User: The target is a bacterial CSD domain-containing protein.

Target sequence: MYGLLAIFWSLGFLSIIGYVYGRKIKRNFRGETGTIKWFDPSKGYGFLIRDKGGDLFVHLRSVQSQDRRKLKENTRVRFSVENTEKGPQAENIKII

Starting minibinder: NEEEEEEEDEEAERDFKRAALDVIEDLAKDPNNKDIQRKLKDYLGYIPSERMFKMLFAKARKKGSPKAIKMIAEAYKKWKAKQ

A model of the two together, with the target as the first chain:
């Protein structure tokens, strides 16, 4: 009997952890996809088009370091969107 | 982490402002360049505040760019209509 209760509590705990991290992972992995509209590597900025629609400003600093030299028009990217006082912003941009 | 997010937002605003001012300067140097005009249009659609519009107007006037002034004025009208 106590062995079954311990298993039950362990499964409940894993379920709660999975739910909490599932929400967090879902929010983080709600990273959107989009396409680089244009990017100026000498100035370090550009714009992308969200697959959901609308444009986002891209700064080189928000691009993962290994991809910073590879951005060009029509590059497919994944990014997270952070809501700010100025509106949504693209962060953690990586080539896919 | 609220302080780190506020610092990143301020940096992003400075980065965007600098980028937009640079494009206005580029347009002043080559006013008929359609590529530069398209880039400026993208920036103008992204402006978050009336203060930034005022800064962009001031830059365009200082550089003597009638094309930039016209484009900024059009974008400002659209932005005001959304407020």
């Amino acid at each position: 009997m106590y062995g079954l209760l311990a298993i039950f509590w362990s499964l409940g705990f894993l379920s709660i952890i999975g739910y909490v991290y599932g929400r967090k992972i879902k929010r983080n992995f709600r990273g959107e996809t989009g396409t680089i509209k244009w990017f100026d590597p000498s100035k370090g900025y550009g714009f992308l088009i969200r697959d959901k629609g609308g444009d986002l400003f891209v700064h080189l600093r928000s691009v993962q370091s290994q991809d910073r030299r590879k951005l060009k028009e029509n590059t497919r990217v994944r990014f997270s969107v952070e809501n700010t006082e100025k509106g949504p912003q693209a962060e953690n941009i990586k080539i896919i | 982490n609220e302080e780190e997010e506020e610092e990143e937002d301020e940096e992003a605003e400075r980065d965007f402002k600098r980028a937009a001012l640079d494009v206005i300067e580029d347009l002043a140097k080559d006013p008929n360049n359609k590529d530069i005009q398209r880039k400026l249009k993208d920036y103008l659609g992204y402006i978050p505040s009336e203060r930034m519009f005022k800064m962009l107007f001031a830059k365009a006037r200082k550089k003597g760019s009638p094309k930039a002034i016209k484009m900024i004025a059009e974008a400002y009208k659209k932005w005001k209509a959304k407020q």

All the structures and binding outcomes discussed here are predicted rather than measured.

What happens with Asp15→Glu and Lys39→Asp in the binder?

Advisor: Predicted binding is much weaker. In the starting binder, Asp15 on helix 1 touches target His59 and forms a salt bridge with Arg61, while Lys39 on helix 2 rests against target Trp38. The variant has no reliable placement, so its contacts are unknown. Reversing the charge near target Asp40 may cause repulsion, but either substitution could be responsible. The starting binder remains the parent sequence.

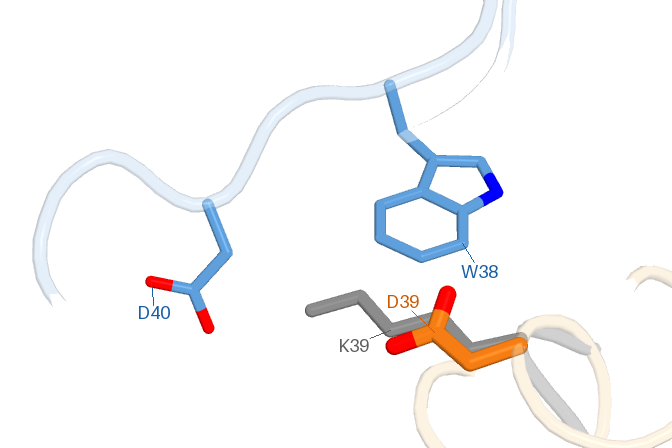
Lys39→Asp is overlaid on the parent's pose near target Trp38 and Asp40, with the old side chain gray, the new one orange and target residues blue. The close-ups each come from a single predicted structure, whose polar contacts are dashed; the text counts only contacts that most of the models share.

User: What about Asp22→Thr with Asp26→Glu?

Advisor: Computed binding goes down. On helix 1, Glu26 preserves the salt bridge to target Lys43, but Thr22 loses the aspartate's faint contacts with target Lys43 and Tyr45. Binder Pro48 also leaves target Lys86. These small shifts do not clearly explain the decline, and neither substitution is kept.

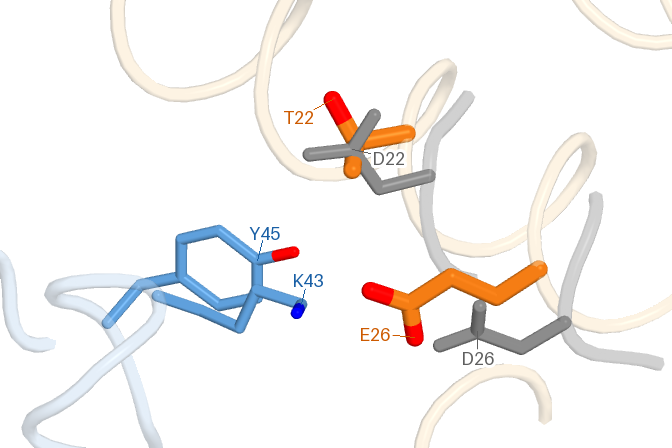
Asp26→Glu and Asp22→Thr are shown with target Lys43 and Tyr45.

User: And Glu11→Ile with Asp42→Leu?

Advisor: The modelled interaction gets far weaker, with no dependable pose. In the parent sequence, Glu11 on helix 1 touches target Arg61. Asp42 on helix 2 forms a salt bridge with target Lys37, hydrogen-bonds to Trp38 and lies against Phe47. Leucine can make neither polar bond, which plausibly contributes.

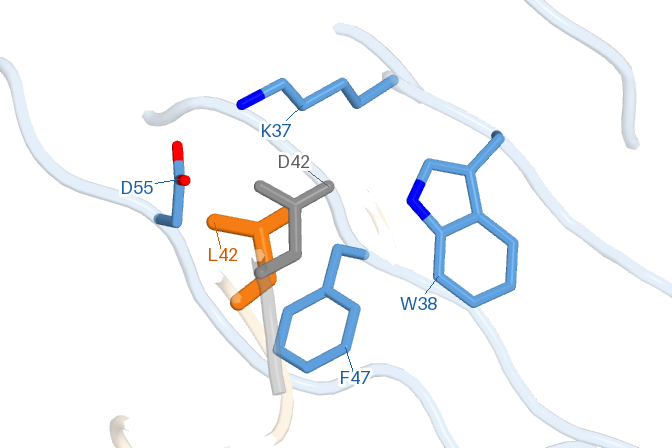
Asp42→Leu appears among target Lys37, Trp38, Phe47 and Asp55.

User: How does Lys39→Asp fare alongside Asp42→Glu?

Advisor: Computed binding drops sharply, and the binder's position becomes uncertain. Glutamate retains the charge at 42, but its extra carbon may misalign the bonds to target Lys37 and Trp38. The charge reversal at binder position 39 could equally be the cause.

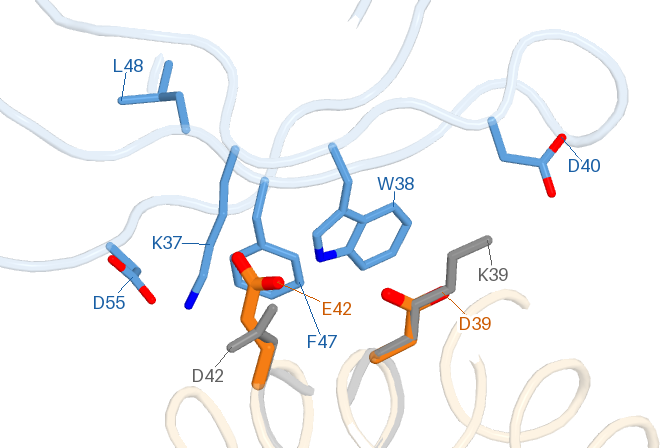
Asp42→Glu and Lys39→Asp are laid onto the parent's pose beside target Lys37, Trp38, Asp40 and Phe47.

User: What do Val23→Phe and Lys39→Val do?

Advisor: They make predicted binding much weaker, leaving no trustworthy complex. The parent's Val23, on helix 1, only grazes target Tyr45, and a phenyl ring might crowd that spot. Valine at 39 lacks both lysine's charge and its long reach along target Trp38.

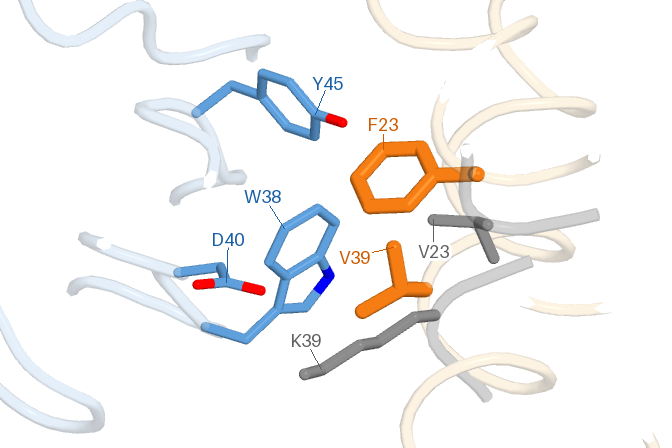
Lys39→Val and Val23→Phe are drawn with target Trp38, Asp40 and Tyr45.

User: Suppose the variant has Asp26→Val and Lys39→Tyr?

Advisor: Computed binding falls a long way, and no clear binding arrangement emerges. Valine cannot continue the salt bridge from binder Asp26 to target Lys43. Tyrosine could in principle stack on target Trp38, but nothing here suggests that it compensates.

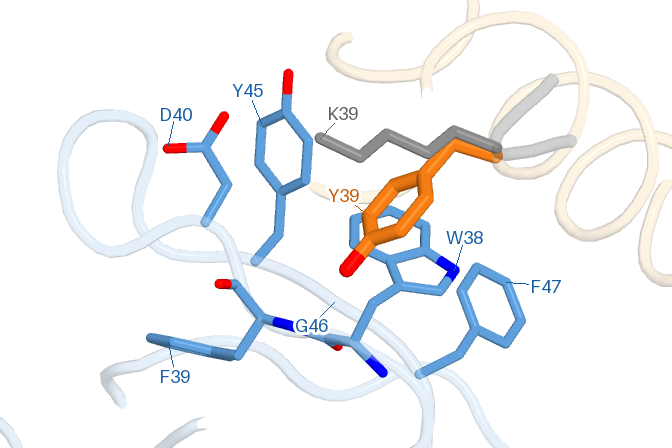
Lys39→Tyr is superimposed on the parent's pose near target Trp38, Asp40, Tyr45 and Phe47.

User: What about Glu5→Asn with Ile47→Arg?

Advisor: Predicted binding is much stronger, and this variant becomes the parent sequence. Ile47, in the loop after helix 2, has no lasting target contact. Arginine there lies against target Lys86 and Gly87 and hydrogen-bonds to the backbone of Lys86 and Pro88, a role that suits its long, donor-rich side chain. On helix 1, Asn5 removes a negative charge near target Glu82, probably easing repulsion.

Binder Tyr46 also gains contact with target Asp55 and a hydrogen bond to the Phe57 backbone, while binder Tyr43 and Pro48 let go of target Tyr45 and Lys86, respectively. The credit cannot be divided between the substitutions.

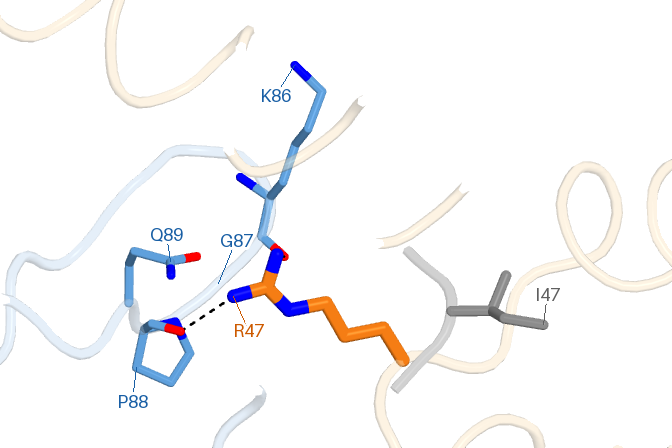
Ile47→Arg is shown beside target Lys86, Gly87, Pro88 and Gln89.

User: From that parent, what follows from Lys39→Phe and Asp42→Val?

Advisor: The modelled interaction weakens greatly, and the pose is unresolved. In this parent, Lys39 pairs with target Asp40 as well as touching Trp38. The two hydrophobic replacements therefore remove the partners of target Asp40 and Lys37 together, a likely reason for the loss.

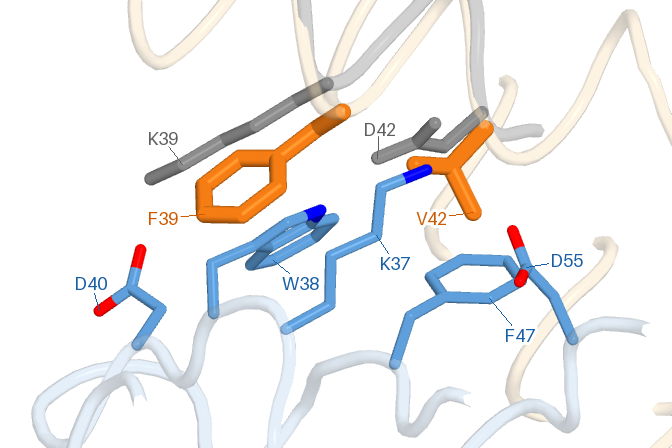
Asp42→Val and Lys39→Phe are overlaid on the parent's pose by target Lys37, Trp38, Asp40 and Phe47.

User: And Asn5→Gln with Phe16→Lys?

Advisor: Predicted binding is weaker. Gln5 brushes target Glu82 just as asparagine does. Lys16 on helix 1 still touches target Phe57, but a flexible, charged chain is probably a poorer match for that ring than phenylalanine. A new contact between binder Arg38 and target Trp38 does not make up the difference.

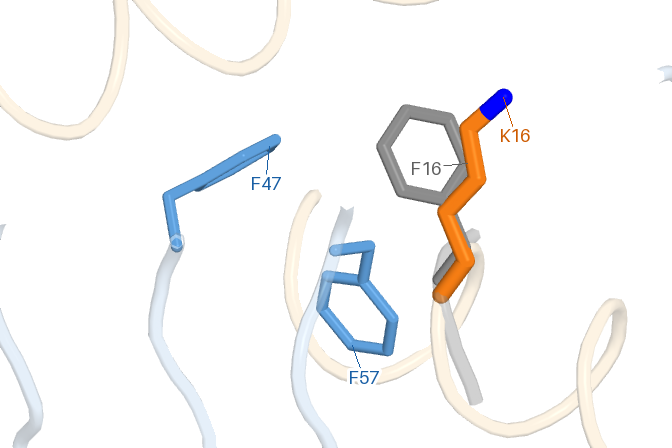
Phe16→Lys appears with target Phe47 and Phe57.

User: How about Lys39→Trp and Arg47→Ser?

Advisor: Computed binding goes down steeply, and the binder cannot be placed with confidence. Tryptophan offers no charge to target Asp40, and serine is probably too short to reach the target backbone at Lys86 and Pro88 as arginine does.

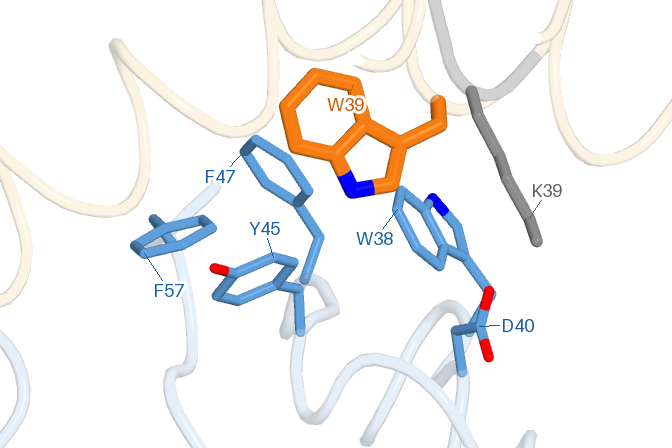
Lys39→Trp is laid onto the parent's pose near target Trp38, Asp40, Tyr45 and Phe47.

User: What comes of Asp42→Glu with Tyr46→Gln?

Advisor: Predicted binding is far weaker, without a credible pose. The parent's Tyr46, on helix 2, nestles against target Phe47, Asp55, Leu56 and Phe57 and hydrogen-bonds to the backbone of Phe57 and Pro88. Glutamine probably cannot fill that space as a ring does, though the longer acid at 42 may also matter.

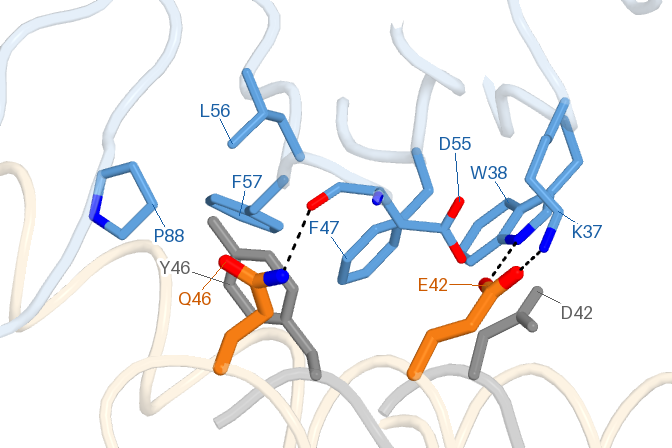
Tyr46→Gln and Asp42→Glu are drawn with target Lys37, Trp38, Phe47, Phe57 and Pro88.

User: And Asp42→Tyr with Arg47→Phe?

Advisor: The modelled interaction gets much weaker, and its geometry is too uncertain to read. Tyrosine cannot form the salt bridge to target Lys37, and phenylalanine's side chain cannot hydrogen-bond to the target backbone. Aromatic bulk seems a poor exchange for these polar links.

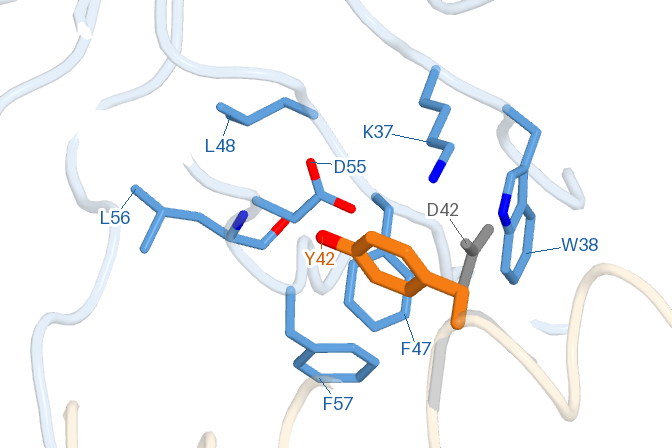
Asp42→Tyr is superimposed on the parent's pose among target Lys37, Trp38, Phe47 and Asp55.

User: What do Ala12→Thr and Tyr46→Phe give?

Advisor: Computed binding is about the same, so the parent sequence stays. Thr12 on helix 1 touches target Gln89, as alanine does. Phe46 loses both hydrogen bonds to the target backbone but keeps the packing against target Phe47, Asp55, Leu56 and Phe57. This suggests that the ring matters more than the hydroxyl.

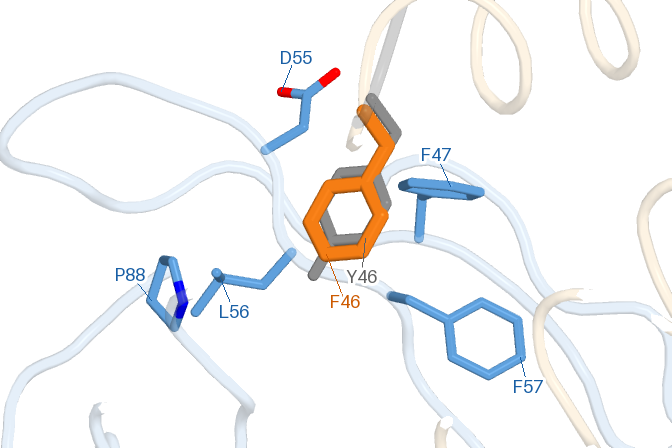
Tyr46→Phe is shown with target Phe47, Asp55, Leu56, Phe57 and Pro88.

User: What about Glu13→Arg with Phe16→Trp?

Advisor: Predicted binding becomes much weaker. Glu13 on helix 1 lies against target Lys86, whereas arginine loses that contact, perhaps through charge repulsion. Trp16 still meets target Phe57, but its larger ring may shift the helix, which would fit binder Asp9 losing touch with target Thr84.

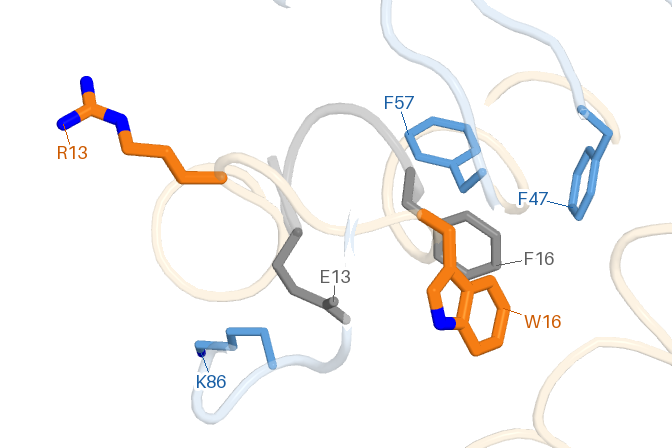
Phe16→Trp and Glu13→Arg appear beside target Phe47, Phe57 and Lys86.

User: How do Asp22→Ser and Tyr43→Phe fare?

Advisor: Computed binding goes up, and both substitutions enter the parent sequence. Ser22 hydrogen-bonds to target Lys43, which aspartate only skims. On helix 2, Phe43 retains contact with target Trp38, Phe47 and Phe57 and adds Tyr45, which binder Val23 now also packs against. Losing the hydroxyl may let the ring settle better into this aromatic patch, though either substitution could drive the gain. It comes despite binder Arg18 approaching the like-charged target Arg61.

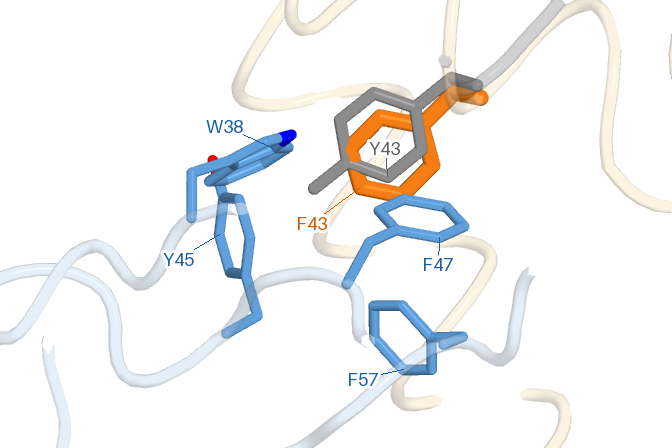
Tyr43→Phe is drawn among target Trp38, Tyr45, Phe47 and Phe57.

User: And Glu10→Asp with Val23→Thr?

Advisor: The modelled interaction is essentially unchanged, and neither is carried forward. Neither acid at position 10 on helix 1 steadily engages the target. Threonine at 23 touches target Tyr45 more lightly than valine, suggesting that this packing is a minor contribution.

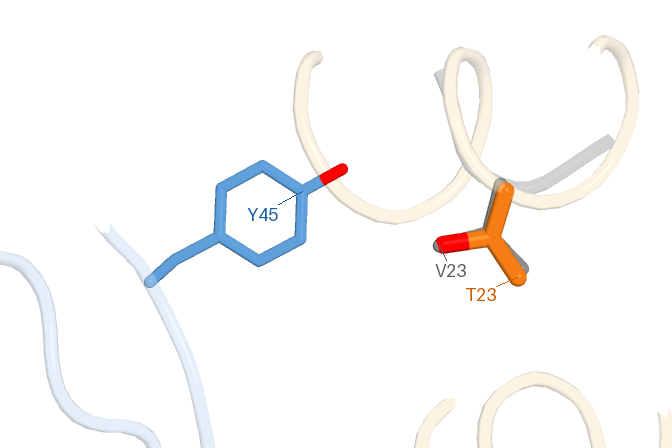
Val23→Thr is shown next to target Tyr45.

User: What happens with Lys39→Arg and Pro48→Met?

Advisor: Predicted binding holds roughly level, so the parent sequence is retained. Arginine keeps both the contact with target Trp38 and the salt bridge to Asp40, consistent with a preference for a long, positive side chain. Loop position 48 has no persistent target contact either way. New hydrogen bonds from binder Ser22 to target Tyr45 and binder Arg47 to target Gln89 bring no evident gain.

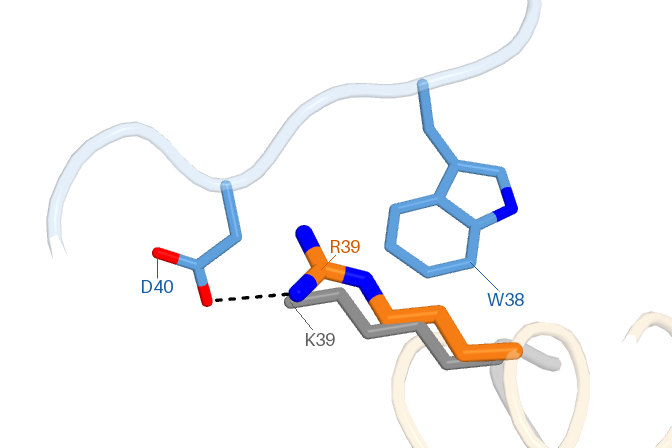
Lys39→Arg appears with target Trp38 and Asp40.

User: Suppose the variant carries Ala19→Phe and Arg47→Val?

Advisor: Computed binding goes far down. Ala19 on helix 1 sits against target Tyr45 and Phe57, and phenylalanine keeps both while adding His59, to which binder Asp15 now hydrogen-bonds. Valine, however, loses arginine's packing and backbone hydrogen bond at target Lys86. That loss may outweigh the added contacts, or the large ring at 19 may itself fit poorly.

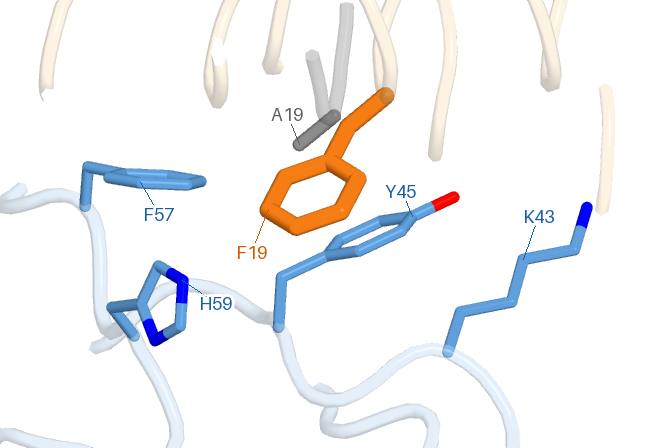
Ala19→Phe is drawn with target Lys43, Tyr45, Phe57 and His59.

User: What about Asp9→Tyr with Asp42→Ile?

Advisor: The modelled interaction is much weaker. Tyr9 on helix 1 still touches target Thr84, and Ile42 lies against target Lys37, Trp38 and Phe47. But the salt bridge to Lys37 and the hydrogen bond to Trp38 are gone. Those bonds seem to be worth more than removing acids near target Glu82 and Asp55.

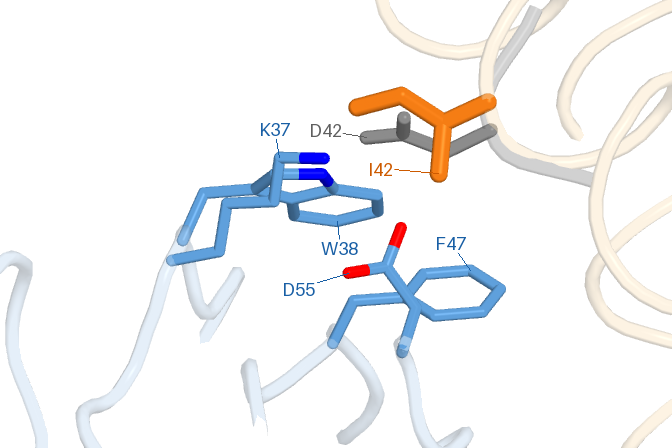
Asp42→Ile is shown among target Lys37, Trp38, Phe47 and Asp55.

User: Which design is best overall, and what does this target want from a binder?

Advisor: The best carries Glu5→Asn, Asp22→Ser, Tyr43→Phe and Ile47→Arg, and its predicted binding is much stronger than the starting binder's.

Final sequence: NEEENEEEDEEAERDFKRAALSVIEDLAKDPNNKDIQRKLKDFLGYRPSERMFKMLFAKARKKGSPKAIKMIAEAYKKWKAKQ

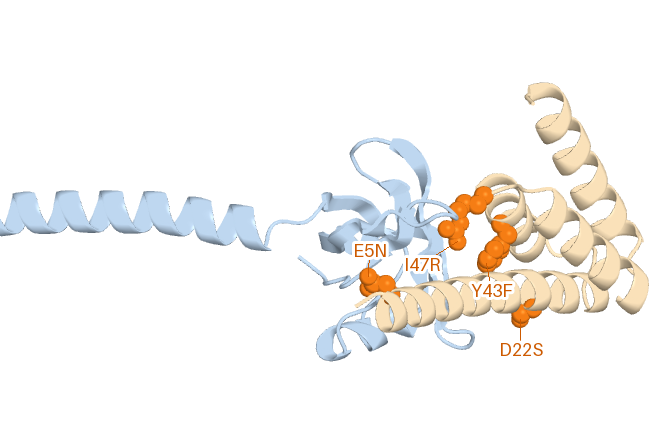
The final complex has the target in pale blue and the binder in pale orange, with side chains that differ from the start as orange spheres.

The predictions favor rings at binder positions 16, 43 and 46 against the target's aromatic patch of Trp38, Tyr45, Phe47 and Phe57: phenylalanine at the first two, and tyrosine or phenylalanine at 46. Around these, they favor lysine or arginine at 39 for target Asp40, aspartate at 42 for target Lys37 and Trp38, and arginine at 47 for the target backbone at Lys86. On helix 1, the best design has a neutral residue at 5, Ser22 and Asp26 facing target Lys43, and acids at 11 and 15 facing target Arg61.

They disfavor variants that lose the positive charge at 39, replace Asp42 even with glutamate, remove Arg47 or the ring at 46, or put lysine or tryptophan at 16. Because every variant pairs two substitutions, each single-position preference remains an inference.